Designing a minibinder against a Sphingobium nucleotidyl transferase domain

The target was a polymerase nucleotidyl transferase domain-containing protein from Sphingobium: MTREEAIARIKPHEAELRAAGITSLALFGSVARGEARADSDVDLMCEIDSNSRMGLLEFIGVQLQLADFMQNPVDLVERAAMRPRIRAAAESDMVAIF

The starting design was an 86-residue minibinder: QSLLSKILKKALPTIKAAIKYLEEKGKYDDEVEALYEKLVKRVKEVEGDEEGEKETAKEIDELVGLIKQRHLDPKIDYFMSGAKNQ

In silico complex, binder last:
């Protein structure tokens, strides 16, 4: 899956994702760098509204929705939960969707 | 297979990982383990039954809350928030 295709599949759902508590969403990793293979998972980094009631089941639900929009497995991570070195690497190659 | 059924099935490995982490730190909680094992069976039992799946989701949320209350630990908060990548 290309970077442009990933963005095109997710962008129409921005309002729905924001209503679920997602305040930002970005590609990172191999898809963001244009290096993805056909079998690559799509790496997504998000920020969640600090007032959100997003618990475990809700987060899993969002990840599964994203995989459905993408027609591809998705690894969703929250920016705040990433270890600093991993986060910095992701931010250096990230491509914002919203 | 419903979206809720998929969510419930994916939640179980995360809860198990939290329990295993506590055991590695010498923190054994028989009530939590019993509830976890009950919920593993319940998820299979209620598959395809929307009312049963909704009730099971509430029970999973309750177990998550119980673990977080009894074991104040940043890694447990991490496991139970759903933001599980480190």
């Amino acid at each position: 899956m290309t970077r442009e295709e990933a963005i095109a599949r997710i962008k129409p759902h921005e309002a729905e994702l924001r209503a679920a508590g997602i305040t930002s969403l970005a590609l990172f990793g191999s898809v963001a760098r244009g290096e993805a293979r056909a079998d690559s998972d799509v790496d997504l980094m998000c920020e969640i509204d600090s007032n959100s009631r997003m618990g475990l089941l809700e987060f899993i639900g969002v990840q599964l929705q994203l995989a459905d929009f993408m027609q591809n497995p998705v690894d969703l991570v929250e920016r705040a939960a990433m270890r600093p070195r991993i986060r910095a690497a992701a931010e250096s190659d990230m491509v914002a969707i919203f | 297979q419903s979206l809720l059924s998929k969510i419930l099935k994916k939640a179980l490995p995360t809860i198990k990982a939290a329990i295993k982490y506590l055991e590695e730190k010498g923190k054994y909680d028989d009530e939590v383990e019993a509830l976890y094992e009950k919920l593993v069976k319940r998820v299979k039992e209620v598959e395809g039954d929307e009312e049963g799946e909704k009730e099971t989701a509430k029970e999973i949320d309750e177990l998550v809350g119980l673990i977080k209350q009894r074991h104040l630990d940043p890694k447990i908060d991490y496991f139970m928030s759903g933001a599980k990548n480190q």

The target's site included a largely hydrophobic helical face bearing Leu56, Leu57, Phe59, Ile60, Gly61 and Leu64, along with Ile48, Met54 and a more polar stretch from Asp75 to Arg83. The starting binder laid its first helix along that face, while its fourth helix reached target Ala81. All structures and effects described here came from computation, and none was measured experimentally.

1. The first step put glutamine in place of Lys10 and lysine in place of Pro13, both in the binder's first helix. Lys10 had rested against target Ile60 and Leu64, while Pro13 had no lasting contact. Computationally, this binder bound favorably compared with the starting design, and both substitutions were kept. Gln10 retained only Ile60, Lys13 stayed clear of the target, and binder Asp61 no longer sat near the like charge of target Glu58. Relief of that repulsion or removal of a helix-disrupting proline may have helped, but neither substitution was tested alone.

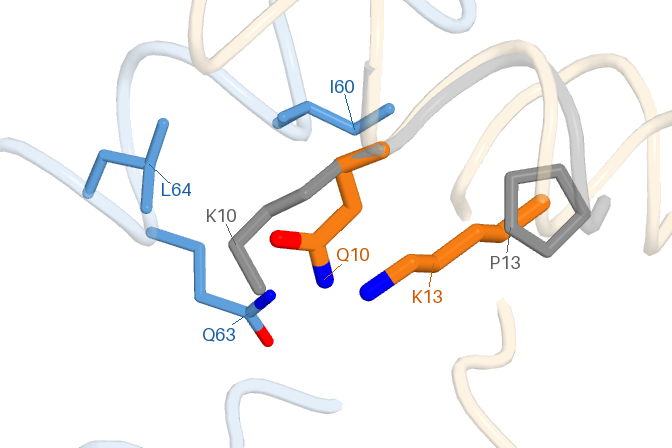
Glutamine in place of Lys10 and lysine in place of Pro13, with old side chains gray, new ones orange, and target Ile60, Gln63 and Leu64 blue. The close-ups each come from a single predicted structure, whose polar contacts are dashed; the text goes by what most predictions agree on, which may be fewer bonds.

2. Leucine went in place of binder Lys6, a first-helix residue that grazed target Leu64. The variant's predicted affinity decreased relative to the best design so far, and Lys6 stayed. Leu6 also only grazed Leu64, so the substitution probably gave up a well-solvated charge without burying much hydrophobic surface.

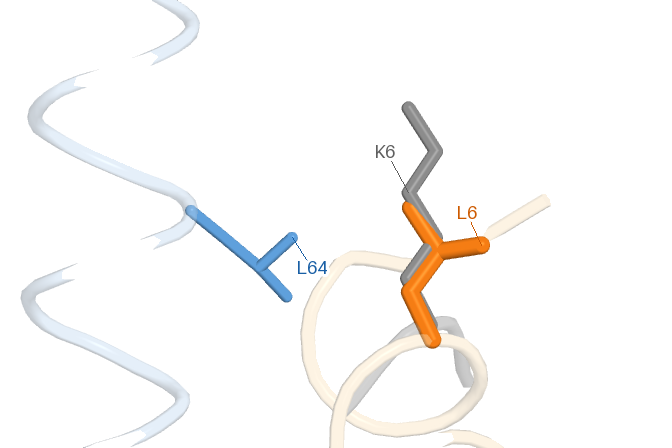
Leucine in place of Lys6, with target Leu64.

3. The binder's fourth helix received arginine in place of Ser81, which had lightly brushed target Met54, Gly55, Leu56 and Phe59. The prediction was that, should the binder carry this arginine, its affinity would rise greatly, and the variant became the best design so far. Arg81 lay against target Ile48, Phe59 and Glu78, hydrogen-bonded to the Met54 backbone, and made both a salt bridge and a backbone-to-backbone hydrogen bond with Glu78. Binder Ile15 and Met80 also gained contact with target Leu56, and binder Leu8 with target Leu57. Arginine's long stem and charged tip apparently suited this mixed hydrophobic and acidic patch.

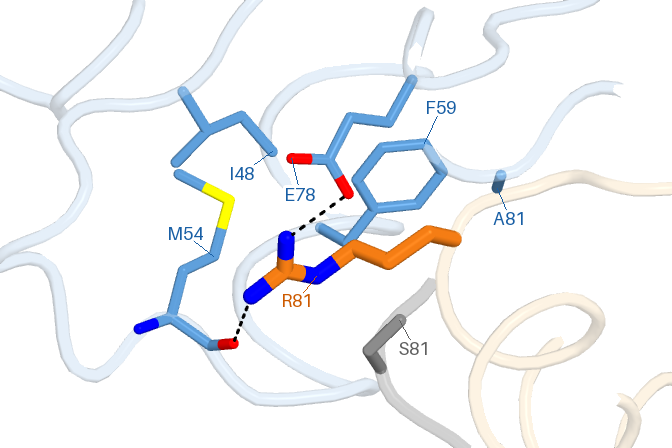
Arginine in place of Ser81, with the old binder laid onto the new pose, and target Ile48, Met54, Phe59 and Glu78.

4. Asparagine went in place of binder Ile7, which sat in the first helix against target Leu57, Ile60 and Gly61. This sequence was predicted to bind far more loosely and was dropped. Asn7 only skimmed those residues and Leu64. A shorter, polar side chain likely could not fill the hydrophobic space over the target's glycine.

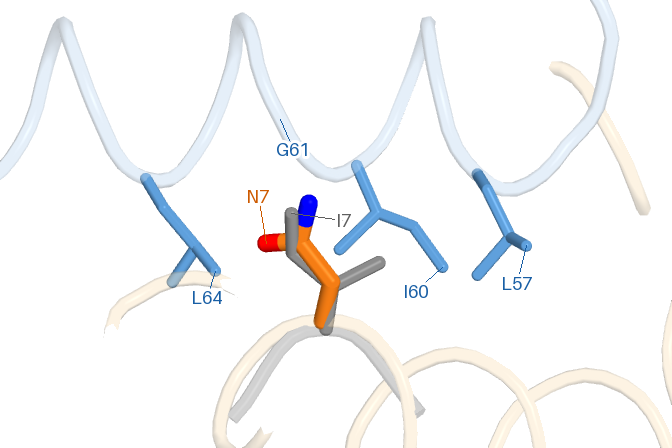
Asparagine in place of Ile7, with target Leu57, Ile60, Gly61 and Leu64.

5. The binder took isoleucine in place of Leu3, which touched target Leu64, and leucine in place of Met80, which touched target Leu56. Under these substitutions the modelled interface became weaker, and neither was kept. Ile3 scarcely reached Leu64, Leu80 still met Leu56, and binder Arg81 lost target Ile48. Since both positions remained hydrophobic, shape probably mattered at one or both.

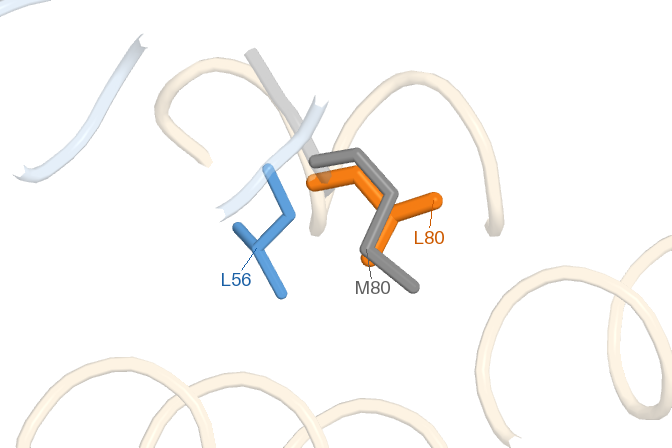
Leucine in place of Met80, with target Leu56.

6. Alanine went in place of binder Thr14, which leaned on target Leu56, and isoleucine in place of binder Gly82, a loop residue in faint contact with target Phe59, Leu76 and Val77. Computationally, this binder bound unfavorably compared with the best design so far. Ala14 kept Leu56 and Ile82 settled against Val77, but binder Lys84 lost its salt bridge to target Asp75. The loop may have needed glycine's flexibility, although the alanine could also have contributed.

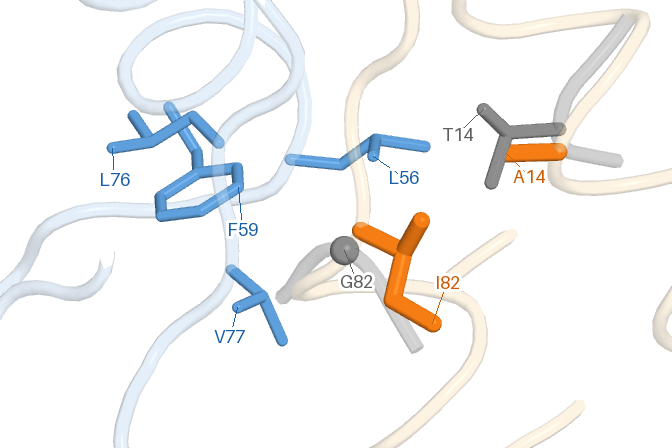
Isoleucine in place of Gly82 and alanine in place of Thr14, with target Leu56, Phe59, Leu76 and Val77.

7. This step put asparagine in place of binder Arg81, which engaged target Ile48, Met54, Phe59 and Glu78. The variant's computed affinity decreased sharply, so Arg81 remained. Asn81 made only glancing contact with Phe59 and Glu78, without the hydrogen bonds or salt bridge. Polarity alone seemed insufficient without reach and charge.

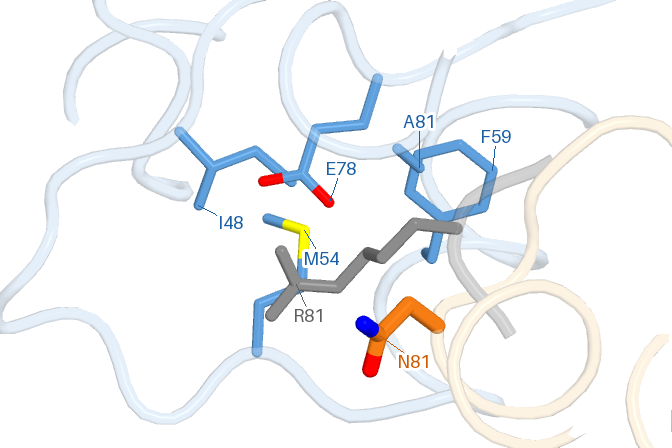
Asparagine in place of Arg81, with target Ile48, Met54, Phe59 and Glu78.

8. The binder took isoleucine in place of Arg81, the partner of target Glu78 and its surroundings, and histidine in place of the terminal Gln86, which brushed target Arg83. With this pair, affinity was expected to fall steeply, and both were discarded. Ile81 touched target Gly55, Phe59 and Glu78 but formed none of arginine's polar bonds, and His86 had no lasting contact. Losing those bonds was a plausible cause, though the histidine's share was unknown.

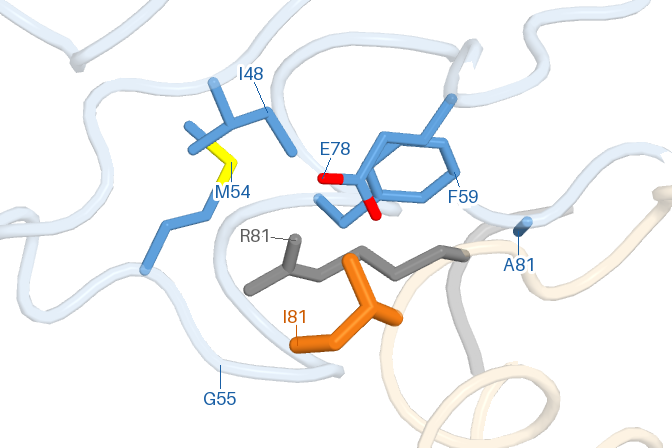
Isoleucine in place of Arg81, with target Ile48, Met54, Gly55, Phe59 and Glu78.

9. Histidine went in place of binder Ala11, which faced target Leu56 from the first helix, and glycine in place of binder Ala57, which grazed target Leu57 from the third. The sequence was predicted to bind much more loosely and was set aside. No reliable bound arrangement emerged, so its contacts could not be read. Histidine may have crowded the interface, or glycine may have destabilized its helix.

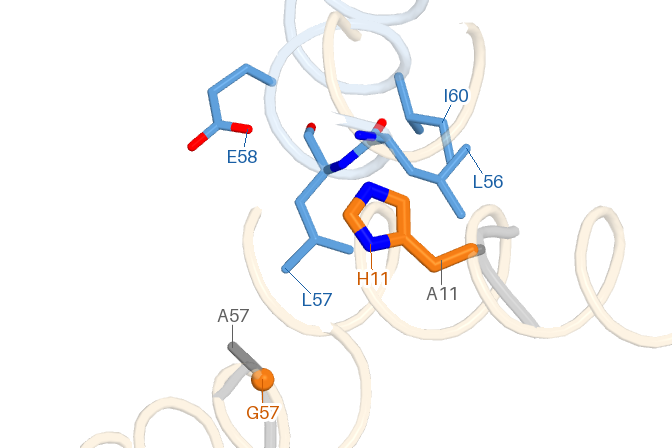
Histidine in place of Ala11 and glycine in place of Ala57, laid onto the earlier design's pose, with target Leu56, Leu57, Glu58 and Ile60.

10. The binder received glutamine in place of Tyr78, which rested on target Ala81 from the fourth helix, and histidine in place of Gly82, which skimmed target Phe59, Leu76 and Val77. Under these substitutions the predicted interface became weaker, and neither was retained. His82 met Val77, but Gln78 hardly reached Ala81. Losing the aromatic ring, the flexible glycine or both could explain the result.

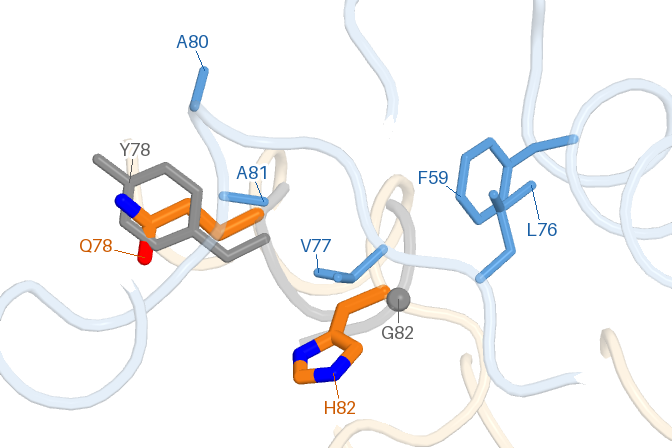
Histidine in place of Gly82 and glutamine in place of Tyr78, with target Phe59, Leu76, Val77 and Ala81.

11. Phenylalanine went in place of binder Met80, which lay on target Leu56, and lysine in place of binder Arg81, which spanned target Ile48, Met54, Phe59 and Glu78. Computationally, this binder bound unfavorably compared with the best design so far. Phe80 kept Leu56. Lys81 preserved the hydrogen bonds and contact with Phe59 and Glu78, but lost Ile48 and the salt bridge, and binder Lys84 parted from target Asp75. Positive charge alone perhaps could not replace arginine's broad, flat tip, though phenylalanine may have shared the cost.

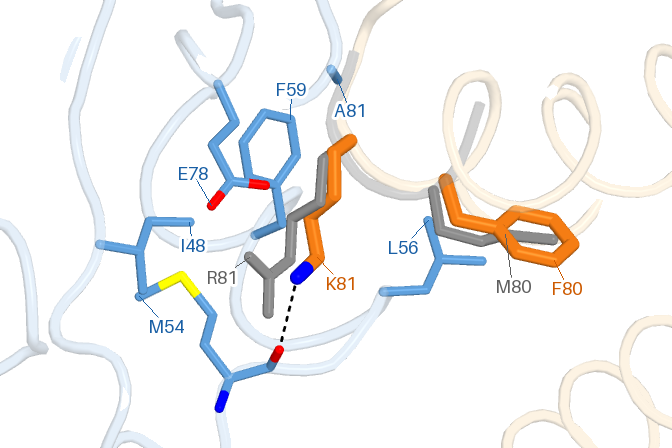
Lysine in place of Arg81 and phenylalanine in place of Met80, with target Ile48, Met54, Leu56, Phe59 and Glu78.

12. The binder took leucine in place of Ile7, which covered target Leu57, Ile60 and Gly61, and tryptophan in place of Gln10, which touched Ile60. The variant's predicted affinity decreased greatly, and it was dropped. Leu7 met target Ile60 and Leu64 but left Leu57 and Gly61, while Trp10 gained no new partner. Isoleucine's branching may have fitted better, or tryptophan's bulk may have interfered.

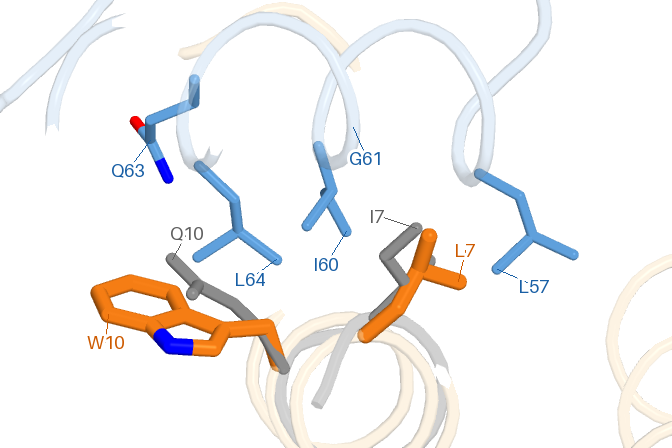
Leucine in place of Ile7 and tryptophan in place of Gln10, with target Leu57, Ile60, Gly61 and Leu64.

13. Valine went in place of binder Ile15, a first-helix contact of target Leu56. With valine there, affinity was expected to hold about steady, and Ile15 stayed. Val15 only just reached Leu56, suggesting that this contact contributed little.

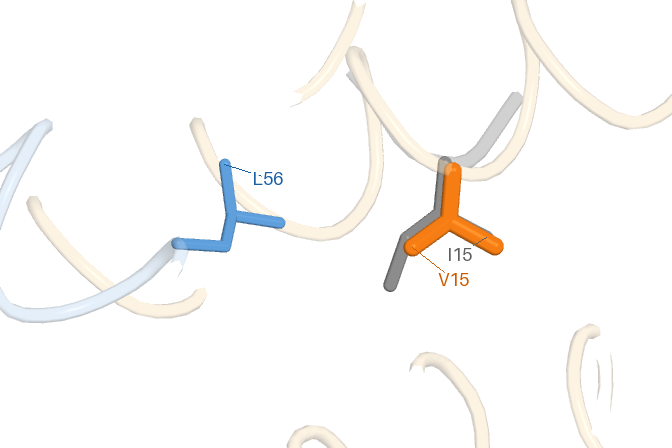
Valine in place of Ile15, with target Leu56.

14. This step put arginine in place of binder Lys6, which grazed target Leu64. The sequence was predicted to bind with essentially unchanged tightness, so Lys6 remained. Arg6 lay against Leu64 and formed a salt bridge with target Asp68. These added contacts did not explain the flat result, though water may have competed with a bridge at the site's edge.

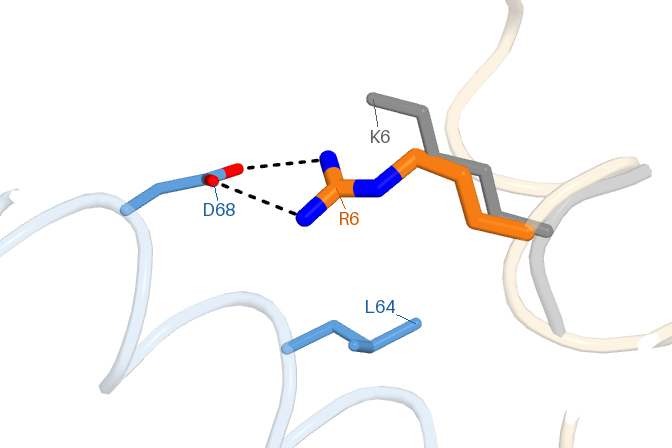
Arginine in place of Lys6, with target Leu64 and Asp68.

15. Tyrosine went in place of binder Ala11, which sat against target Leu56. Under this substitution the modelled interface became far weaker, and alanine was kept. As in the step involving His11, the binder could not be placed reliably. Here the substitution stood alone, supporting the inference that position 11 had no room for a ring.

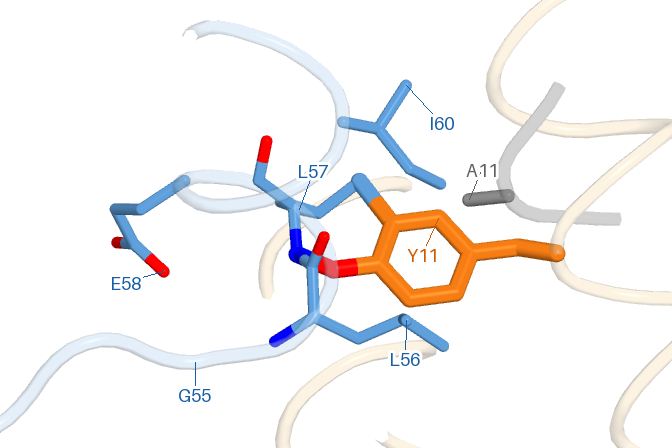
Tyrosine in place of Ala11, laid onto the earlier design's pose, with target Gly55, Leu56, Leu57, Glu58 and Ile60.

16. The binder received isoleucine in place of Gln10, which touched target Ile60, and leucine in place of Arg81, which engaged target Ile48, Met54, Phe59 and Glu78. Computationally, it bound unfavorably compared with the best design so far. Ile10 reached target Leu64 as well as Ile60, but Leu81 kept only Phe59. The loss of arginine's network probably outweighed any benefit at position 10.

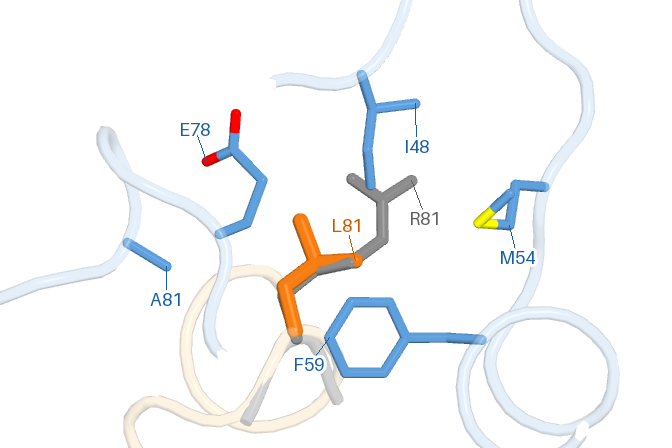
Leucine in place of Arg81, with target Ile48, Met54, Phe59 and Glu78.

The best design overall came from step 3, carried Gln10, Lys13 and Arg81, and was predicted to bind far better than the start: QSLLSKILKQALKTIKAAIKYLEEKGKYDDEVEALYEKLVKRVKEVEGDEEGEKETAKEIDELVGLIKQRHLDPKIDYFMRGAKNQ

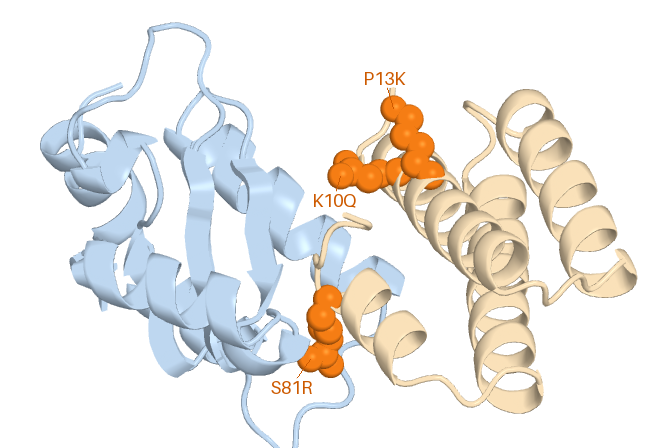
The whole final complex, with the target pale blue, the binder pale orange, and side chains that differ from the start as orange spheres.

The predictions favored a binder that held two parts of this target. Against the hydrophobic helix, they favored isoleucine at binder position 7 and a small alanine at 11, while position 15 accepted isoleucine or valine and position 6 preferred lysine or arginine to leucine. Against target Ile48, Met54, Phe59 and Glu78, they favored arginine at binder position 81, which combined packing, hydrogen bonding and a salt bridge. Binder Gln10 and Lys13 were favored together, and support for keeping Leu3, Thr14, Tyr78, Met80 and Gly82 likewise came only from paired substitutions. The predictions argued most clearly against a short polar residue at 7, a bulky ring at 11, and giving up arginine at 81.